# Designing a minibinder against the bacterial ATP synthase delta subunit

The most distinctive residue at this site is a lone phenylalanine on a target helix, at one end of a greasy strip of leucines, isoleucines and a valine. Acidic residues, a lysine and a histidine edge that strip, so a binder has to satisfy both oily and charged neighbors. The target is the delta subunit of bacterial ATP synthase, and the binder is a 65-residue minibinder.

Structures and binding outcomes alike come from computation here; nothing has been measured.

Target sequence: MSQDTIVAKRYAKALFELAKEQNKIAQVEEELKFIVAVLKENSDLHKLIKHPGIGTVSKTALLKNIFESQLSEITFSTLLLLIDKGREELLESLVGYFVTIASEALGQAKAIVYTPVVLQQAELDHIAATFSQLVGKQIRVETAIDTSLLGGIKVRIGDRLYDGSLSGKLDRLQKSLNSTQAL

Starting binder sequence: MKLEEAIKKADKWMEENGFSPENPEKYLEYGAIYLKAYFILGDKKLLKKAKEIFKKAIEELEKKQ

Structure prediction before any mutation:
Amino acid sequence: MSQDTIVAKRYAKALFELAKEQNKIAQVEEELKFIVAVLKENSDLHKLIKHPGIGTVSKTALLKNIFESQLSEITFSTLLLLIDKGREELLESLVGYFVTIASEALGQAKAIVYTPVVLQQAELDHIAATFSQLVGKQIRVETAIDTSLLGGIKVRIGDRLYDGSLSGKLDRLQKSLNSTQAL
Amino acid sequence: MKLEEAIKKADKWMEENGFSPENPEKYLEYGAIYLKAYFILGDKKLLKKAKEIFKKAIEELEKKQ
């Protein structure tokens, strides 16, 4: 493993642990993807950030003006740390490693939605958002049709089963489904 | 500084100076203003201006080699 690879992985792991402590893993992943997308769309900006002829103070000001208001503190501080250590060329590798680490952590939260009828994508997105807030993890939704569910839904996440008796958002979704079926 | 005031300041600088080779820090400052404005407003003209400024900044840095 190259020295650059080892260093990039260390930065990604450190940022992941901070994001985990703050319950911001998904947010930080999206912020890192945003940075990569901006630099891909703006290759001359990317060259400027890496350019040895631009001093650290100027690179820091550039990143602050572009990104500070768009990023969480821990993501932005990580960018500045790369600049301070002269390791700005590791940015893309850092993001790649973070996405890998986060995908493994987030991929454990699979939700199986049992319904008597096929759900629309908008309803599945709502379920994913609701349970993502509840469990603090990104949710990958899979569906299974269970015709024995007379107007109800059930959601399984790991060893836990949530049914339509839950108050709040799941109950509102179940009522919406019952209304659609009656029509 | 308000976003519209920042854009106006950048536009005025560009009009008065064009792509002057002698102040690359202004390229960075105004390029960042246009790019940030693009994130907020979605106006692709702002993105195009940011790209032009960043391109000129690189060209000027490479001329000094």

The phenylalanine is target Phe34. In the starting model, binder Phe39 covers it, along with Val38, Ile66 and Gln70. Binder helix 2 also places Leu28 by Leu48, Ile54 and Leu62, Ala32 by Asn65 and Ile66, and Leu35 by Ile66. From helix 3, Phe54 and Ile58 reach the Asp44 to Leu48 stretch, Leu61 meets His51 and Ile54, and Lys51 pairs with Glu41. Each round below changes the best design so far.

## Round 1: phenylalanine in place of Leu47

This replacement is disfavored by the calculation, and the starting design stays in place. Leu47, on binder helix 3, only grazes target Glu41 and Asn42. Phe47 rests against Glu41, but Lys51 loses its salt bridge to that same residue, and Leu28 loses Ile54. A likely reason is that an oily ring beside an acid is a poor trade for a charge pair.

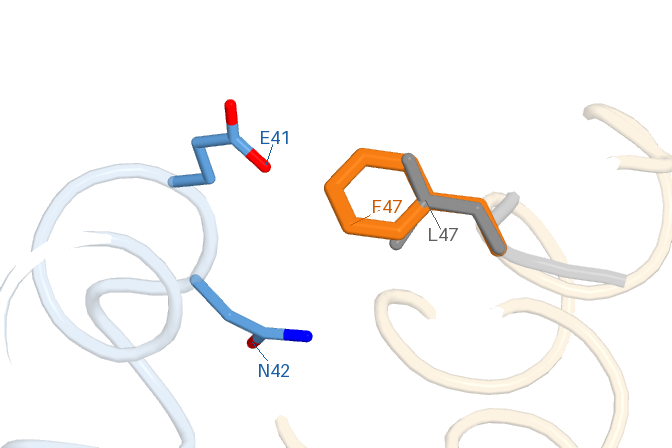
Phenylalanine (orange) in place of binder Leu47 (gray), with target Glu41 and Asn42 in blue. Here and below, any dashes link polar atoms that lie close in one sampled model; only those that persist from model to model count as bonds in the text.

## Round 2: valine in place of Ala32, tyrosine in place of Lys36

Together these are predicted to destabilize the complex strongly, so neither is kept. Both positions lie on binder helix 2. Ala32 sits against target Asn65 and Ile66, while Lys36 lightly meets Asn65 and Ser69. With the pair in place, the model no longer settles on a reliable binding arrangement. Both new side chains are bulkier than the space may allow, though the round cannot say which matters more.

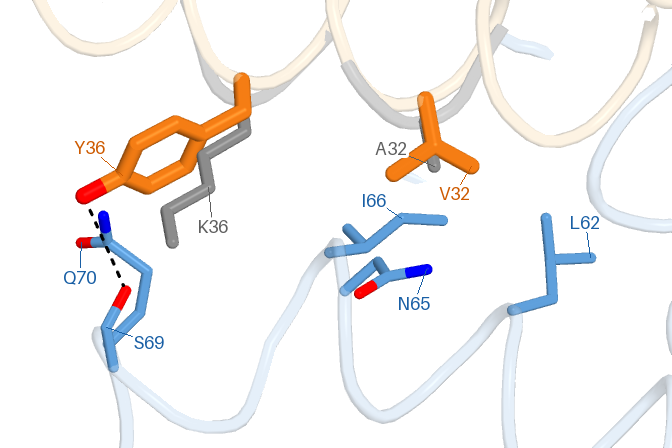
Valine in place of Ala32 and tyrosine in place of Lys36, with target Leu62, Asn65, Ile66, Ser69 and Gln70.

## Round 3: leucine in place of Phe39, tyrosine in place of Ile58

The pair is expected to enhance affinity, and it becomes the best design so far. Leu39 still covers target Phe34 and Val38 but gives up Ile66 and Gln70. On helix 3, Tyr58 trades Asp44 for His51 while keeping Lys47 and Leu48. Elsewhere, binder Glu62 gains a hydrogen bond to His51, and Gln65 also reaches that histidine, while Leu28 loses Ile54 and Leu62. An aromatic ring plausibly suits the mixed surface of Leu48 and His51, but the gain belongs to the pair.

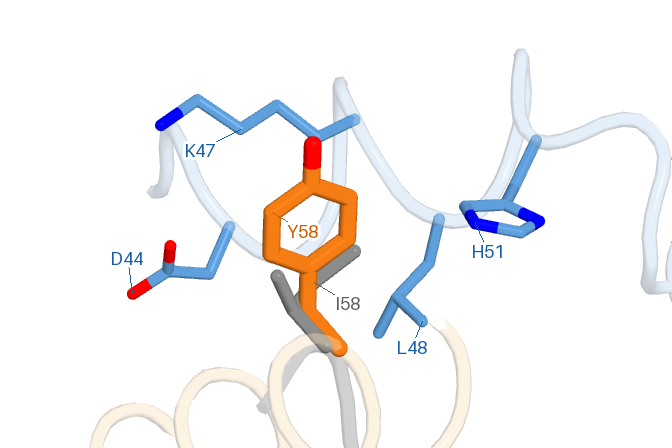
Tyrosine in place of binder Ile58, with target Asp44, Lys47, Leu48 and His51.

## Round 4: tyrosine in place of Ala32, asparagine in place of Leu47

Computed to be unfavorable, this pair is set aside. Ala32 now touches only target Ile66; Tyr32 adds Asn65. Asn47 forms a hydrogen bond to Glu41, where Leu47 made only light contact. Lys36 and Tyr38 gain hydrogen bonds too, to the Asn65 backbone and to Glu41. Against that, Leu35 loses Asn42 and Lys51 loses its hydrogen bond to the Glu41 backbone. On balance, the contacts do not explain the drop.

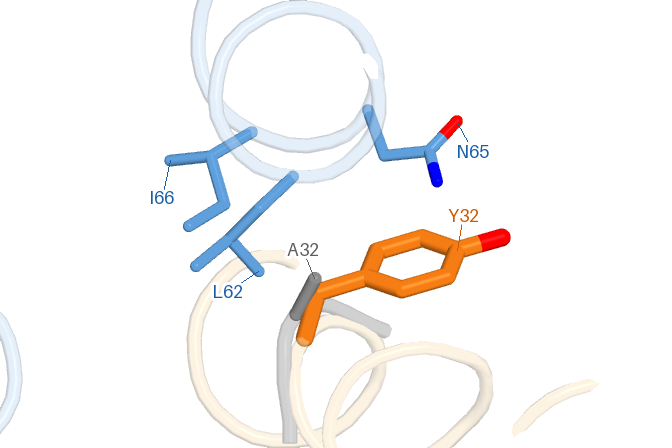
Tyrosine in place of binder Ala32, with target Leu62, Asn65 and Ile66.

## Round 5: isoleucine in place of Ala32, methionine in place of Phe54

The calculation strongly disfavors this combination, and the best design so far is unchanged. Ile32 touches more of the target than alanine does, adding Leu62 and Asn65 to Ile66. On helix 3, Met54 keeps Leu45 and Leu48, gains Asn42 and loses Asp44. Those contacts look adequate, so they do not account for so large a loss. Losing the flat ring of Phe54 may contribute, but the two changes cannot be separated.

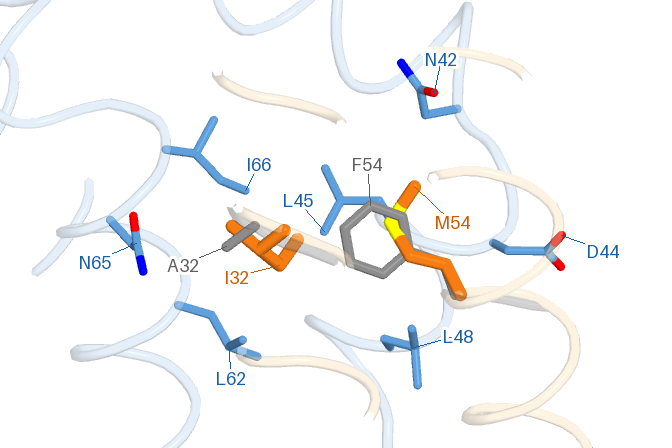
Methionine in place of Phe54 and isoleucine in place of Ala32, with target Asn42, Asp44, Leu45, Leu48, Leu62, Asn65 and Ile66.

## Round 6: serine in place of Pro21, methionine in place of Leu28, valine in place of Ile33

These three replacements are predicted to stabilize the complex, and all are carried forward. Ser21, in a loop, and Val33, on helix 2, have no steady target contact, and neither did the residues they replace. The visible change is at position 28: leucine only brushed target Leu48, Ile54 and Leu62, whereas methionine sits firmly against all three. Its longer, flexible side chain may fill that oily pocket better, although no round tests it alone.

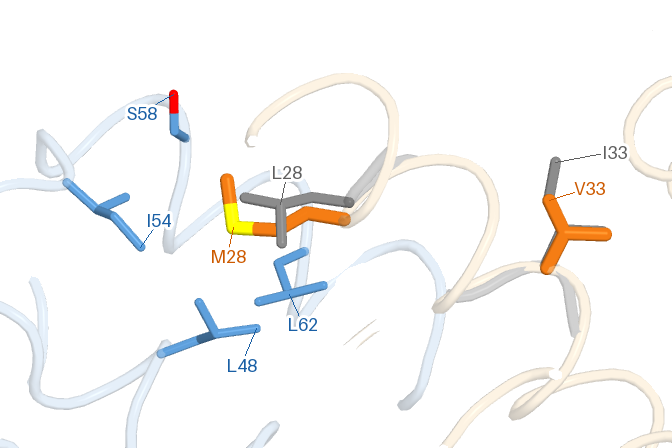
Methionine in place of Leu28 and valine in place of Ile33, with target Leu48, Ile54, Ser58 and Leu62.

## Round 7: glutamate in place of Lys36, phenylalanine in place of Leu39, phenylalanine in place of Tyr58

As a set, these are expected to reduce affinity, and the best design so far stands. Glu36 gains a hydrogen bond to target Ser69, Phe39 recovers Ile66 and Gln70, and Phe58 touches the same Lys47, Leu48 and His51 as tyrosine. Nothing at the changed positions explains the result. Elsewhere, Leu35 loses Asn42 and Phe54 loses Leu62, which may matter.

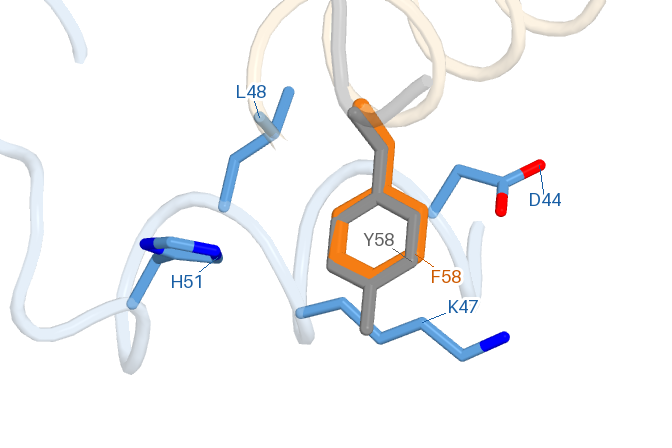
Phenylalanine in place of binder Tyr58, with target Asp44, Lys47, Leu48 and His51.

## Round 8: valine in place of Leu35, glutamate in place of Leu47

This pair is computed to be roughly neutral, so it is not adopted. Val35, on helix 2, keeps target Ile66 but, being shorter, loses Asn42. Glu47 brings a negative charge close to Glu41, where like charges should repel. Any such penalty is either small or offset.

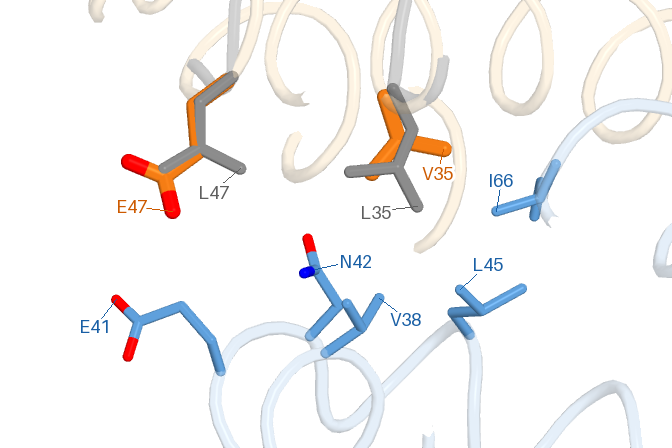
Valine in place of Leu35 and glutamate in place of Leu47, with target Val38, Glu41, Asn42, Leu45 and Ile66.

## Round 9: arginine in place of Leu47

The calculation neither favors nor disfavors this replacement, and leucine remains. Arginine's positive charge could in principle attract target Glu41, yet the modelled side chain holds no steady contact. Since leucine only grazed Glu41 and Asn42, there was probably little to lose.

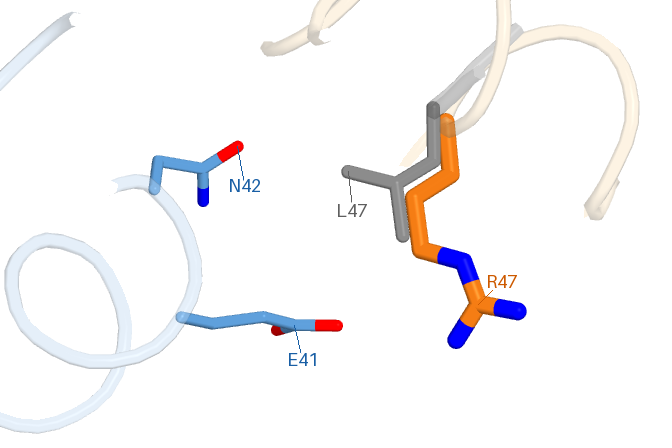
Arginine in place of binder Leu47, with target Glu41 and Asn42.

## Round 10: glutamine in place of Lys36

Little change in affinity is expected here, and lysine is kept. Both side chains lie lightly along target Asn65, Ile66 and Ser69. Those neighbors carry no charge, which may be why losing the positive charge costs so little.

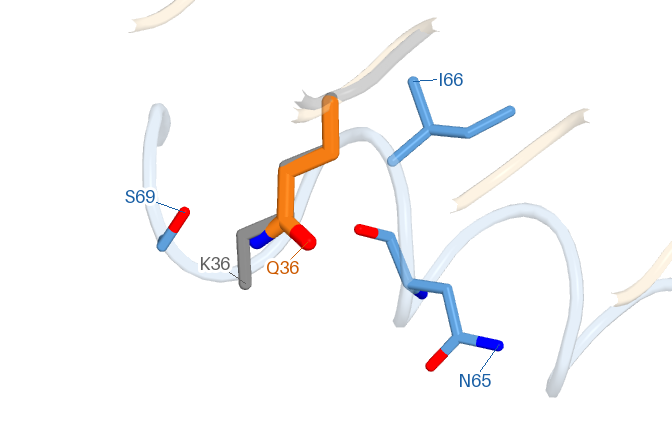
Glutamine in place of binder Lys36, with target Asn65, Ile66 and Ser69.

## Round 11: valine in place of Leu61

This single replacement is favored by the calculation and joins the best design so far. Position 61, on helix 3, faces target His51 and Ile54, and valine touches the same two residues as leucine did. The contact list therefore does not explain the gain. A smaller side chain that stays oily may simply fit more comfortably.

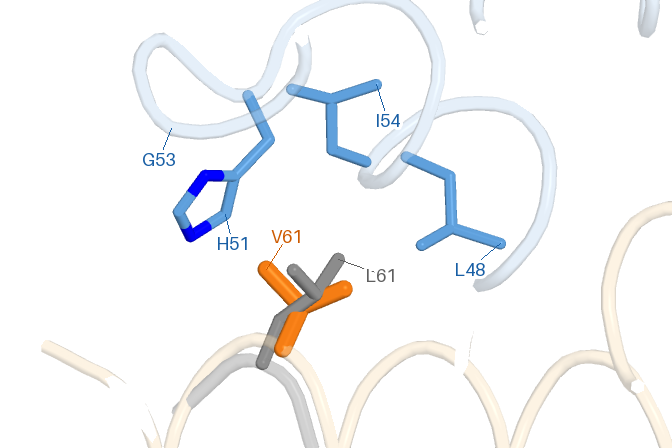
Valine in place of binder Leu61, with target Leu48, His51, Gly53 and Ile54.

## Round 12: aspartate in place of Glu25

Predicted stability hardly moves, and glutamate stays. Glu25, near the start of helix 2, has a hydrogen bond to target Ser58. Aspartate carries the same charge on a shorter side chain and keeps that bond, which fits the flat result.

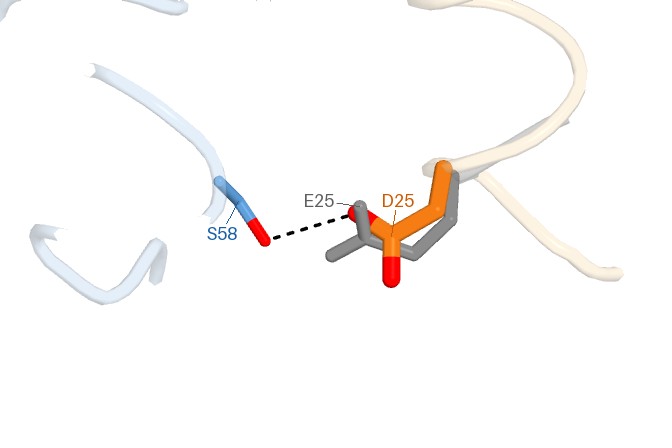
Aspartate in place of binder Glu25, with target Ser58.

## Round 13: tyrosine in place of Met28, arginine in place of Ala32, leucine in place of Glu62

The trio is computed to be highly unfavorable, and none of it is kept. Before the change, Met28 fills the space by target Leu48, Ile54 and Leu62, Ala32 touches Ile66, and Glu62 has a hydrogen bond to His51. Afterward, no dependable binding arrangement remains. Placing a large, charged arginine by Ile66 is a plausible contributor, but the blame cannot be divided.

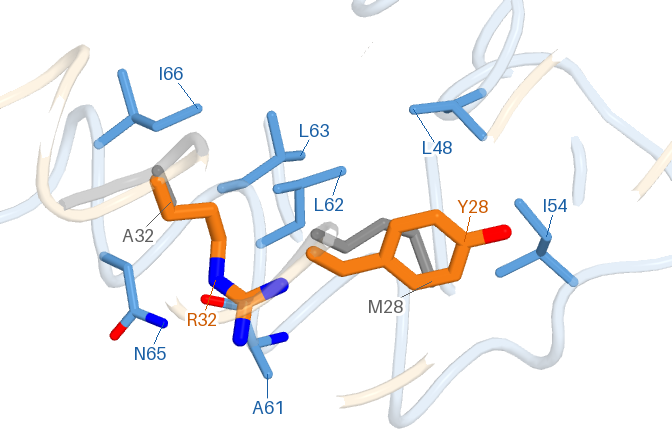
Arginine in place of Ala32 and tyrosine in place of Met28, laid onto the earlier design's pose, with target Leu48, Ile54, Ala61, Leu62, Leu63, Asn65 and Ile66.

## Round 14: glycine in place of Glu25

Again the calculation sees almost no difference, and the best design so far keeps glutamate. Glycine has no side chain to offer, and the hydrogen bond to target Ser58 disappears. That suggests the bond adds little to the predicted affinity.

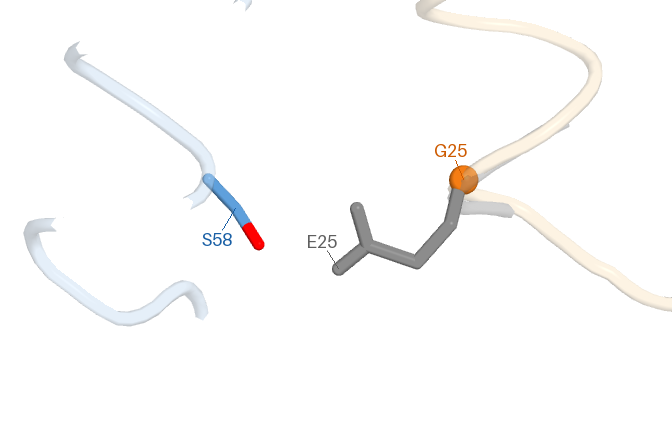
Glycine in place of binder Glu25, with target Ser58.

## Round 15: methionine in place of Leu39, arginine in place of Lys55, phenylalanine in place of Tyr58

The net effect is computed to be about neutral, so the set is not adopted. Met39 keeps target Phe34 and Val38 and adds Ile66. Arg55, on helix 3, stays against Asp44 and forms a salt bridge with it. Phe58 retains tyrosine's three contacts. The extra contacts bring no predicted gain, and the contacts do not show why.

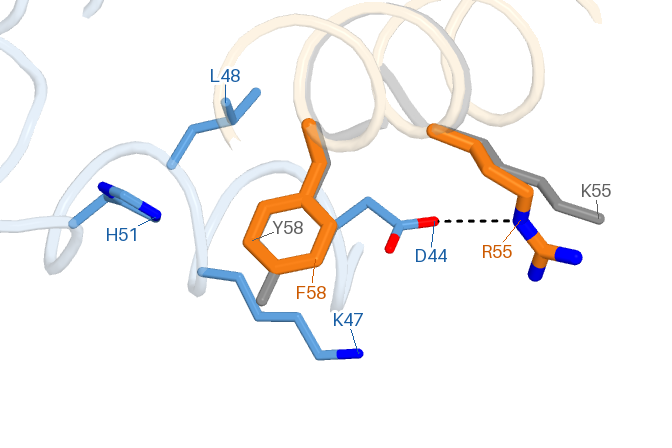
Phenylalanine in place of Tyr58 and arginine in place of Lys55, with target Asp44, Lys47, Leu48 and His51.

## Round 16: histidine in place of Lys51, lysine in place of Phe54

This pair is predicted to destabilize the complex severely, and the best design so far survives intact. Lys51 had a salt bridge with target Glu41, and Phe54 sat among Asp44, Leu45, Leu48 and Leu62. With both replaced, the model finds no trustworthy binding arrangement. The likely trouble is a charged lysine among leucines, together with a weakened partner for Glu41, though the two effects are not isolated.

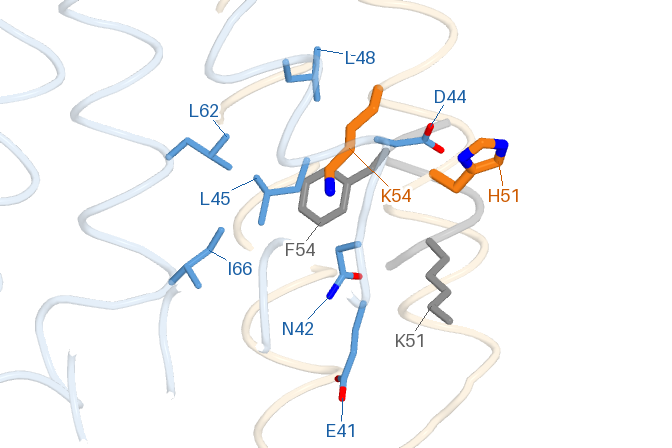
Lysine in place of Phe54 and histidine in place of Lys51, with target Glu41, Asn42, Asp44, Leu45, Leu48, Leu62 and Ile66.

## The overall best design

The overall best is the design reached with valine at position 61. It also carries Ser21, Met28, Val33, Leu39 and Tyr58. The calculation favors it over the starting design by a large margin, and its modelled interface is confident.

Final binder sequence: MKLEEAIKKADKWMEENGFSSENPEKYMEYGAVYLKAYLILGDKKLLKKAKEIFKKAYEEVEKKQ

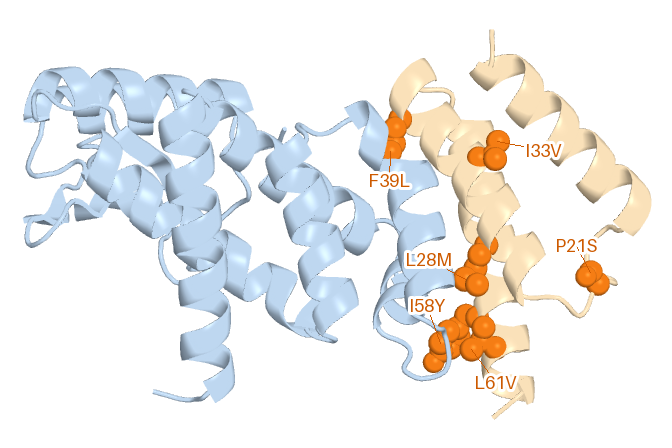
The whole final complex, with the target in pale blue, the binder in pale orange, and the side chains that differ from the start as orange spheres.

## What this target wants from a binder

The predictions favor an oily core with well-placed charges at its edge. Binder position 28 wants a flexible, oily side chain against target Leu48, Ile54 and Leu62; methionine came in with a winning set. Position 54 appears to want phenylalanine among Leu45, Leu48 and Leu62, since methionine and lysine there both appeared in heavily losing pairs. Position 61 favors valine over leucine beside His51 and Ile54, the clearest single gain.

Position 39 needs an oily side chain over Phe34 and Val38. Leucine is the current choice, and methionine was tolerated within a neutral set. Position 58 suits an aromatic ring by Lys47, Leu48 and His51; whether tyrosine beats phenylalanine is unsettled.

For charge, the predictions favor keeping Lys51 opposite Glu41 and a positive residue at 55 by Asp44. Glu62 is worth keeping near His51, though its only replacement came in a losing trio.

Avoid enlarging Ala32 near Ile66: valine, tyrosine, isoleucine and arginine all appeared in losing combinations, although never alone. Avoid phenylalanine at position 47 too, where arginine was neutral. Position 25 is forgiving, and position 36 accepts glutamine, so the predictions give little reason to expect large gains from either.